The target is Prp, a ribosomal processing cysteine protease from Thermotogaceae; the sequence shown may be one domain of it.

Target: MIKIVFYTFKGGYSGFKINGHSNFDVKGKDIVCAAISALSQHTAKMLVKHCGARIVARQEGLLEVALNNIDNFSNVVLSEFKESIEDLQSQYPRNISLEVKEDANRHTVVCS

Starting binder, a nanobody, with both chains numbered sequentially: EVQLVESGGGLVQAGGSLRLSCVASGISLRRRLFAWYRQPPGNERDWVATIDSLGTTYADSVKGRFTVSRDNAKNTLYLQMNSLEPEDTATYYCWDNRRNIWGQGTLVTVSS

The two are predicted to dock like this:
């Protein structure tokens, strides 16, 4: 089971966390893990490169990315990532757990 | 063309209730993150509540009193406001996260 949490702060997406190993099947055909890894690493790279995000944790079975600032571009990136994960979950509902949580750490939405 | 149009504002006595509506056109409410914000007279816009496909979150000042919901058939977002206090006096806005689009606002005045 791969657990994916999207964090929100004041109406925007503020980051995400992926935890666990997708043992999709004991047959070693871990296409669920491969798909999530590709999507999440791509998303993390975009957020770091273009939005100043920081990698809170990156290790086997754990990826956590946090935004320091939320803007329109970061919201689009995270919205598209979430939508792709939702599509994947619809195909593999037993392998992916998805939720949204309020971010305990404050991130101010800057309008300008 | 994408538009958000709020309605349902007005004058209400403290302790009363109001339900605000936000009608979306040109976009679907499905899977998208929407938020309610409010701007008290002479102050900055404050976050009130957020809704997406996975759940809702609320500012501490409105928890237990305000409820966000949606009606996908009417493409309408709602903010049910109960136990209103004079401090809830503000112009209320709905906001589409994906496109960074605001409605025109609807004024709520809570008298003591």
């Amino acid at each position: 089971m791969i657990k994916i949490v999207f964090y929100t702060f004041k109406g925007g997406y503020s980051g995400f966390k992926i935890n666990g190993h997708s043992n999709f099947d004991v047959k070693g055909k871990d296409i669920v893990c491969a798909a999530i890894s590709a999507l999440s690493q791509h998303t993390a790279k975009m957020l770091v490169k273009h939005c100043g995000a920081r990698i809170v944790a990156r290790q086997e079975g754990l990826l956590e990315v946090a935004l320091n600032n939320i803007d329109n571009f970061s919201n689009v990136v995270l919205s598209e990532f979430k939508e792709s994960i939702e599509d994947l979950q619809s195909q593999y509902p037993r392998n992916i757990s998805l939720e949204v949580k309020e971010d305990a750490n404050r991130h101010t939405v800057v309008c300008s | 063309e994408v538009q958000l149009v709020e309605s349902g504002g007005g004058l209400v006595q403290a302790g009363g209730s109001l339900r605000l509506s936000c009608v979306a056109s040109g976009i679907s409410l499905r899977r998208r993150l929407f938020a309610w914000y409010r701007q008290p007279p002479g102050n900055e816009r404050d976050w009130v509540a957020t809704i997406d496909s996975l759940g809702t979150t609320y500012a501490d000042s409105v928890k237990g009193r305000f409820t966000v919901s949606r009606d996908n058939a009417k493409n309408t977002l709602y903010l049910q406001m109960n136990s209103l206090e004079p401090e809830d006096t503000a112009t209320y806005y709905c906001w589409d996260n994906r496109r960074n689009i605001w409605g025109q606002g609807t004024l709520v005045t809570v008298s003591s």

Every structure and every binding effect described here is computed, not measured: plausible, but only a prediction.

The first step makes one edit to the starting design, L to M at position 54, in CDR2. It underperforms its parent (the best design so far) in silico, so the starting design remains the parent. In the parent, the binder's L54 packs against the target's K82 on a helix and L98, E99 and V100 on a strand. With M54 the model settles on no reliable placement for the side chain, so there are no new contacts to read. Both residues are nonpolar, so greasiness alone is not enough here; the shape of leucine probably matters too.

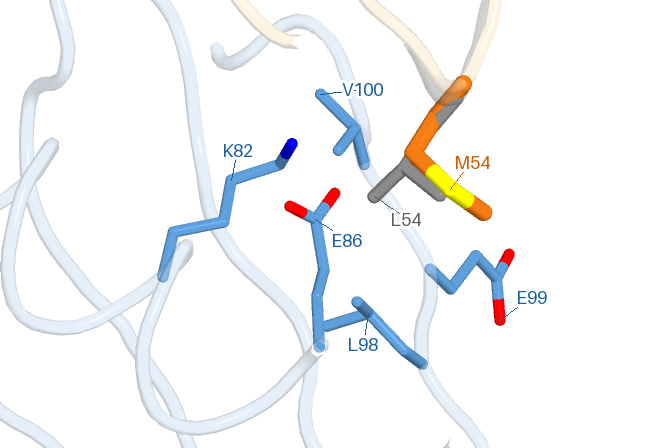
L to M at position 54, with the old side chain in gray, the new one in orange and the target's residues, including K82, L98, E99 and V100, in blue. These views use one predicted model apiece and draw its polar contacts as dashes; some don't hold up in repeat predictions, and the text doesn't count them.

The next step pairs two edits: L to F at position 33, in CDR1, and S to G at position 53, in CDR2. By the score the pair is far inferior, and the parent stays as it was. In the parent, L33 rests on the target's G11 and Y13, while S53 hydrogen-bonds to K82 and E86 on the target's helix. Neither replacement is placed with confidence. Glycine has no side chain with which to keep S53's hydrogen bonds, and phenylalanine is bulkier than leucine, so either edit could be at fault. Made together, they cannot be told apart.

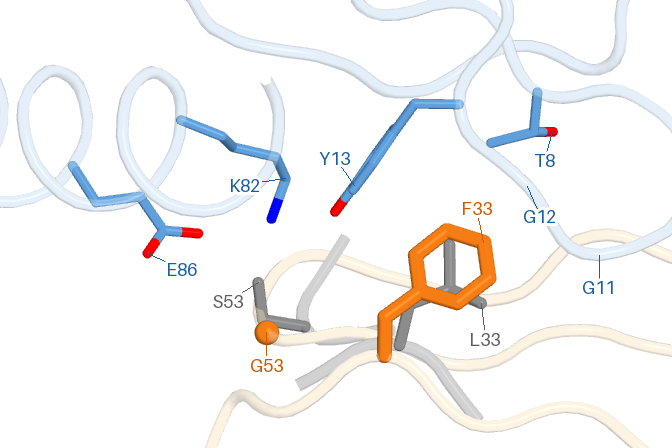
L to F at position 33 and S to G at position 53, near the target's G11, Y13, K82 and E86.

Now take N to V at position 97, in CDR3. It comes out ahead in the prediction and becomes the new parent. The old N97 hydrogen-bonds to the target's N75 and S79 and to the backbone of G11, and also packs on N75. V97 keeps only the packing on N75, since its side chain cannot hydrogen-bond. Elsewhere, the binder's L33 gains a contact with the target's T8. On paper this looks like a loss, and the listed contacts do not explain the gain.

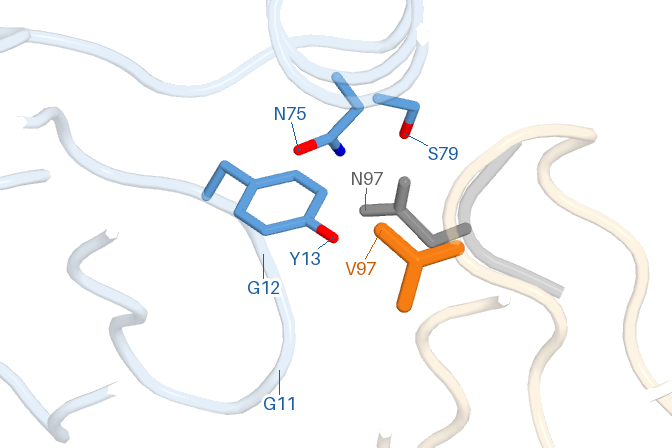
N to V at position 97, near the target's G11, N75 and S79.

Still in CDR3, the next step changes N to V at position 100. The result is a near tie with the parent: the edit is predicted to be harmless, but it is not carried forward. N100 hydrogen-bonds to the target's N72 and packs on it, whereas V100 only grazes that residue. The binder's T50 and W95 also lose their packing on G11, while R31 gains a hydrogen bond to the backbone of E83. Since so little changes in the ranking, the N72 contact probably contributes little to predicted binding.

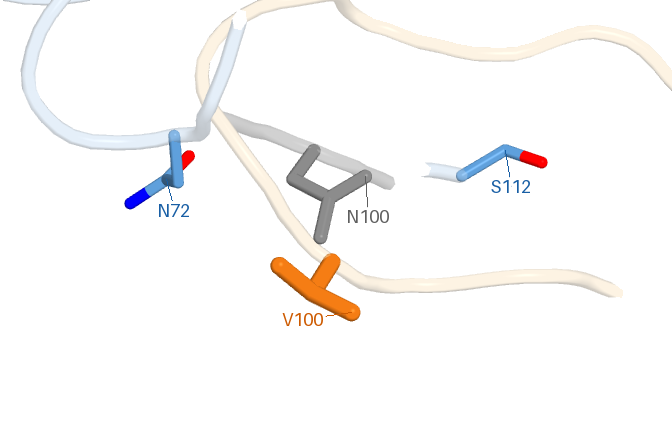
N to V at position 100, near the target's N72.

Back in CDR2, S becomes Q at position 53. The edit is predicted to be harmful, and the parent is kept. S53 hydrogen-bonds to the target's E86 in this parent; Q53 makes no lasting contact with the target at all. Glutamine can hydrogen-bond too, so polarity is not what is missing. The likelier problem is its extra length, at a spot where a short side chain already reaches its partner.

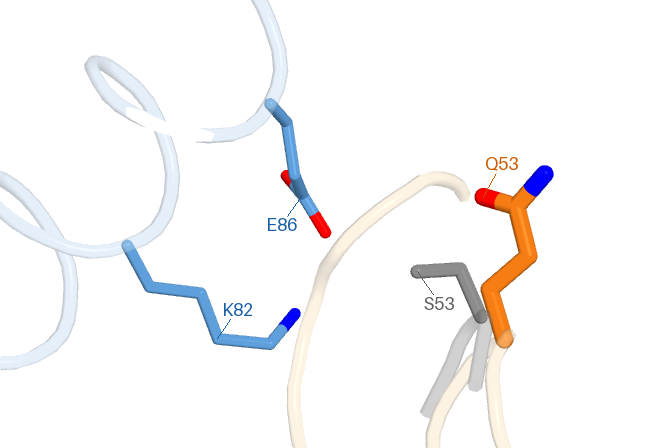
S to Q at position 53, near the target's K82 and E86.

The following step edits S to T at position 28, in CDR1. It neither outperforms nor underperforms the parent in silico to any real degree, and the parent stands. Neither S28 nor T28 has a steady contact with the target. Serine and threonine are also close relatives, both small and both bearing a hydroxyl, so a flat result is what one would expect.

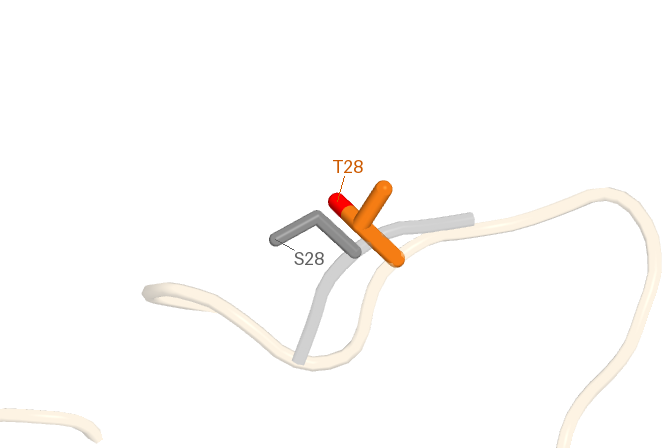
S to T at position 28, where no target residue lies close enough to be drawn.

Next comes R to N at position 98, in CDR3. This one falls far behind in the prediction, and the parent is unchanged. The binder's R98 forms salt bridges with the target's E80 and E83 and packs on S79, all on one helix. N98 has no dependable modelled position. Asparagine is shorter and uncharged, so it can neither form those salt bridges nor cover as much of the helix; the loss of one or both probably accounts for the drop.

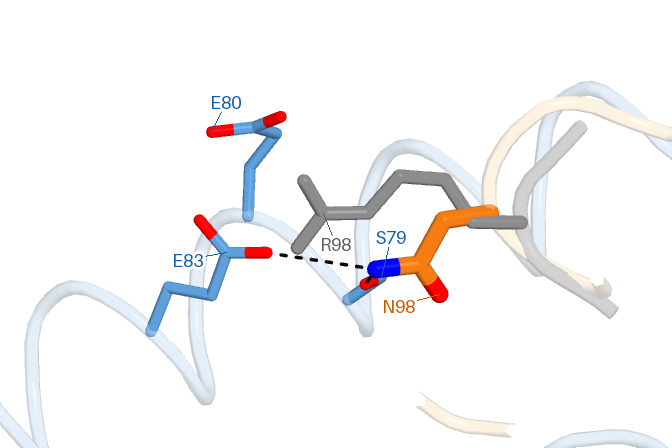
R to N at position 98, near the target's S79, E80 and E83.

Two edits arrive together in the next step: T to S at position 57, in CDR2, and V to N at position 97, which restores the original asparagine. The pair is superior by the score and becomes the new parent. S57 keeps T57's packing on the target's E102 and adds a hydrogen bond to it. N97 packs on Y13 and N75 and hydrogen-bonds to N75, where V97 only packed on N75. This step alone cannot divide the credit. However, the new parent differs from the starting design only by S57, and it ranks above a design that itself outranked the start. With N97 in place, then, T to S at position 57 is predicted to be helpful.

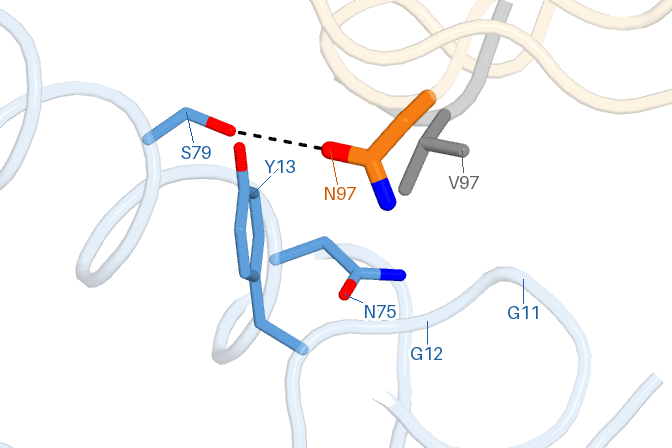
V to N at position 97, near the target's G11, Y13, N75 and S79.

Position 54 returns, this time with L to G. The design is far inferior by the score, and the parent holds. L54 packs on the target's L98, E99 and V100; G54 keeps no more than a marginal touch on V100. Some contacts shift in CDR3 as well, with N97 losing its packing on Y13 and N100 its hydrogen bond to N72. The simplest inference is that removing the side chain leaves this patch of the strand uncovered.

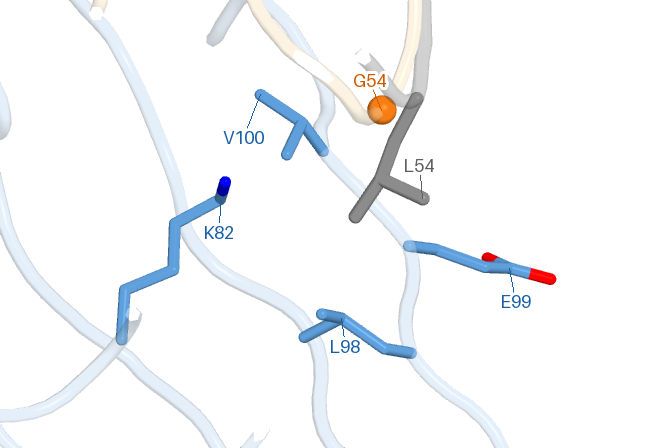
L to G at position 54, near the target's K82, L98, E99 and V100.

At position 97, N is now changed to Y. In silico the edit underperforms, so N97 stays in the parent. The tyrosine does not lack contacts: it packs on the target's G12, I70, D71 and N75 and hydrogen-bonds to the backbone of I70. What goes is N97's hydrogen bond to N75 and its packing on Y13, along with N100's packing on N72. The lesson is that more contacts need not mean a better prediction. A side chain this large may simply disturb its surroundings.

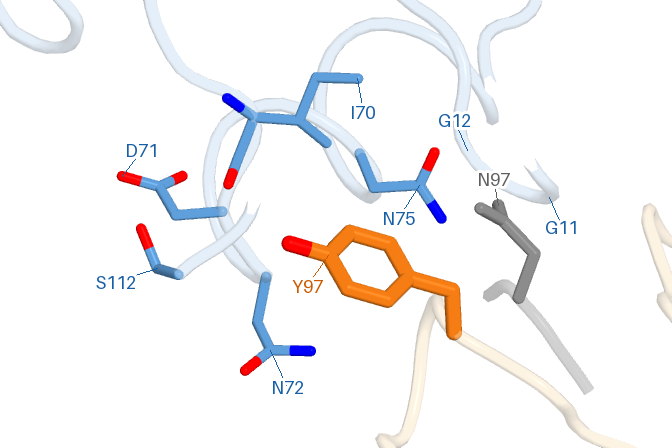
N to Y at position 97, near the target's G12, I70, D71 and N75.

The next edit is S to K at position 57. It is predicted to be very harmful, and the parent does not change. S57 hydrogen-bonds to the target's E102 and packs on it, while K57 finds no trustworthy placement. Charge alone would have favored lysine beside a glutamate, so the result is a useful warning. Lysine's much greater length may be the trouble, though with no reliable contacts to read, that stays a guess.

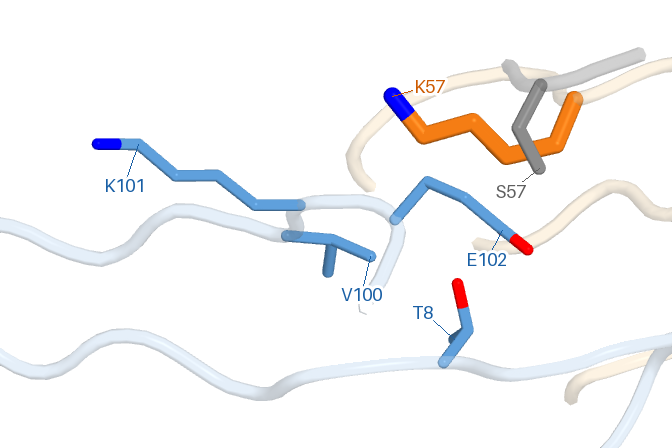
S to K at position 57, near the target's V100, K101 and E102.

L to F at position 33 is now tried by itself. It comes out far behind in the prediction, and the parent remains. L33 packs on the target's Y13; F33 again has no settled position. Phenylalanine is nonpolar like leucine but larger, so size is the natural suspect. The edit is enough to cause a large predicted loss on its own, which leaves the share of S to G at position 53 in the earlier pair unknown.

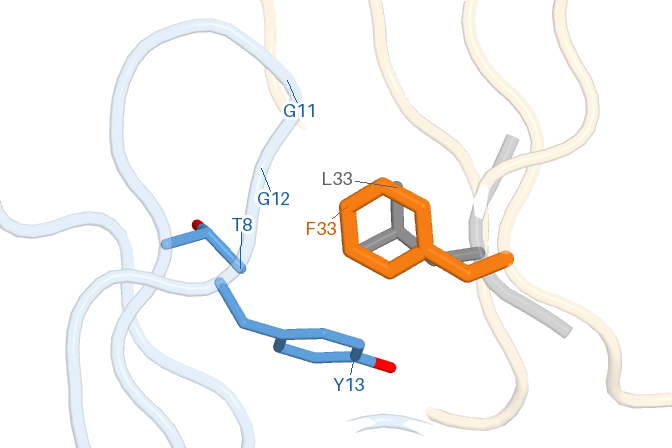
L to F at position 33, near the target's T8, G11, G12 and Y13.

The same position then goes from L to E. By the score this too is far inferior, and L33 is retained. The leucine's packing on Y13 is replaced by a side chain the model cannot place with confidence. Glutamate brings a negative charge to a spot where a nonpolar side chain had been resting on an aromatic ring, and that probably costs more than it returns.

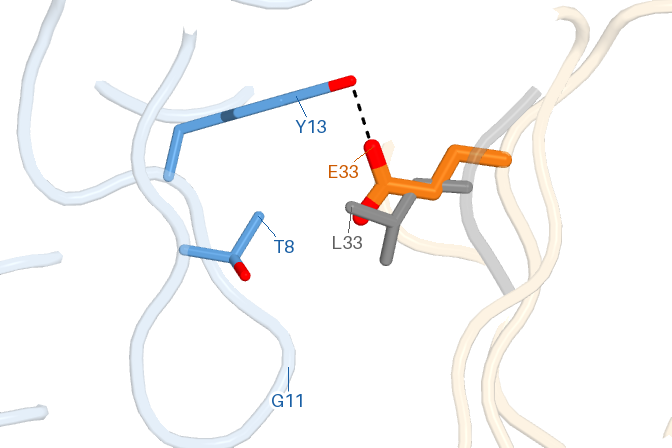
L to E at position 33, near the target's T8, G11 and Y13.

Also in CDR1, R becomes N at position 31. The edit greatly underperforms in silico, so the parent keeps its arginine. R31 forms a salt bridge with the target's D87 and packs on E86, on a helix rich in acidic residues. No dependable pose emerges for N31. Asparagine is polar but neutral, so the loss of positive charge facing this acidic surface is the likeliest reason.

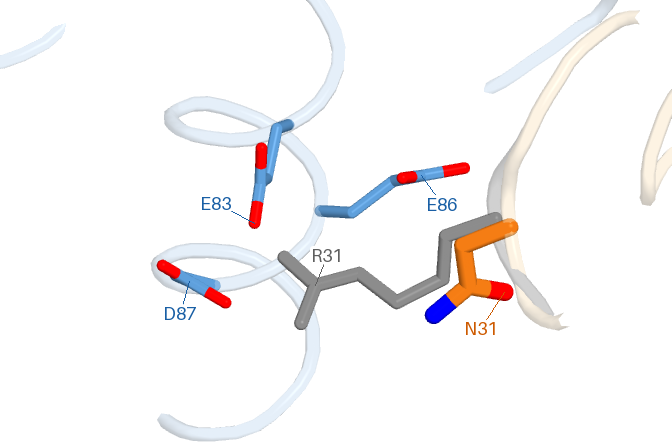
R to N at position 31, near the target's E83, E86 and D87.

Position 100 is revisited with N to Y. The outcome is level with the parent, so the edit is predicted to be harmless and is not adopted. Y100 gives up N100's hydrogen bond to N72 but packs on both D71 and N72. Around it, L33 gains packing on G11, and T50 and N97 each gain a hydrogen bond to the backbone of G11, while N97 loses its packing on Y13. Small, nonpolar or aromatic, the side chain here seems to make little difference.

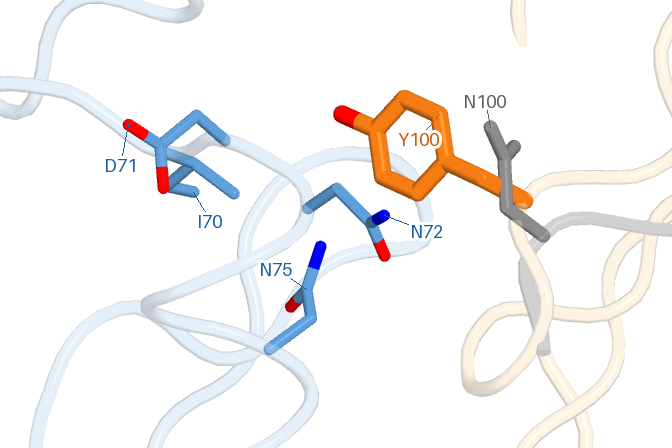
N to Y at position 100, near the target's D71 and N72.

The next step is R to Y at position 98. It outperforms the parent by a wide margin in silico and becomes the new parent. R98 packs on the target's S79 and forms a salt bridge with E83. Y98 gives up that salt bridge, but packs on V76, S79 and E80 and hydrogen-bonds to E80. Meanwhile the neighboring R32 gains salt bridges with E80 and E83, and R31 gains a hydrogen bond from its own backbone to K82. The inference is that a broad aromatic side chain suits this stretch of helix, while R32 still supplies positive charge.

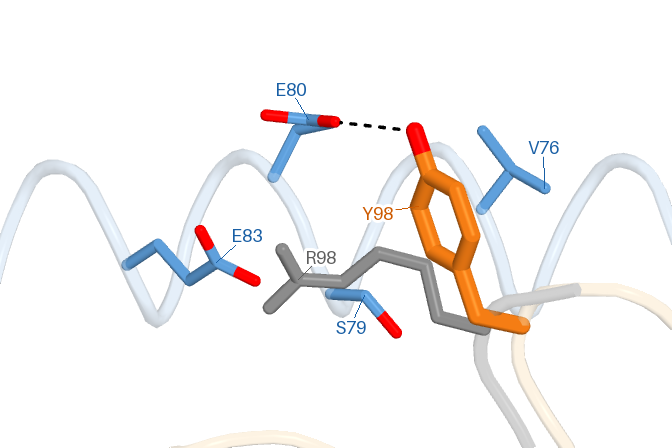
R to Y at position 98, near the target's V76, S79, E80 and E83.

That was the last step, and its design is the best overall. It differs from the start by T to S at position 57 and R to Y at position 98, and is predicted to be far better.

Final binder: EVQLVESGGGLVQAGGSLRLSCVASGISLRRRLFAWYRQPPGNERDWVATIDSLGTSYADSVKGRFTVSRDNAKNTLYLQMNSLEPEDTATYYCWDNYRNIWGQGTLVTVSS

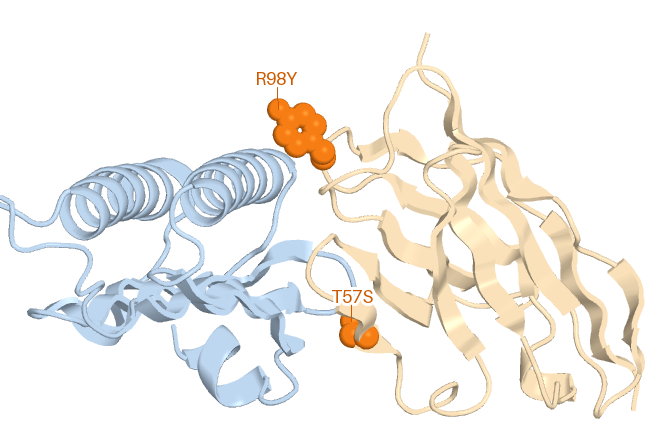
The whole final complex, with the target in pale blue, the binder in pale orange and the side chains that differ from the start as orange spheres.

What does this target want from a binder? Above all, the predictions favor positive charge facing its acidic helix. R31 should stay, since neutral asparagine is far worse there. R32 is modelled in salt bridges with E80 and E83, but was never varied. At position 98 the favored side chain is a tyrosine, which can both pack and hydrogen-bond; arginine is workable, and asparagine is poor.

Leucine is favored at positions 33 and 54. At 33, avoid phenylalanine and glutamate; at 54, avoid methionine and, still more, glycine. Position 57 favors a small hydroxyl side chain beside E102, with serine ahead of threonine when N97 is present, and lysine best avoided. At position 53, serine is preferred to the longer glutamine; glycine remains unresolved, because it was tried only alongside a harmful edit. Position 97 accepts asparagine or valine, with a ranking that may depend on position 57, but not tyrosine. Positions 100 and 28 tolerated every edit tried, so they offer freedom but little predicted gain.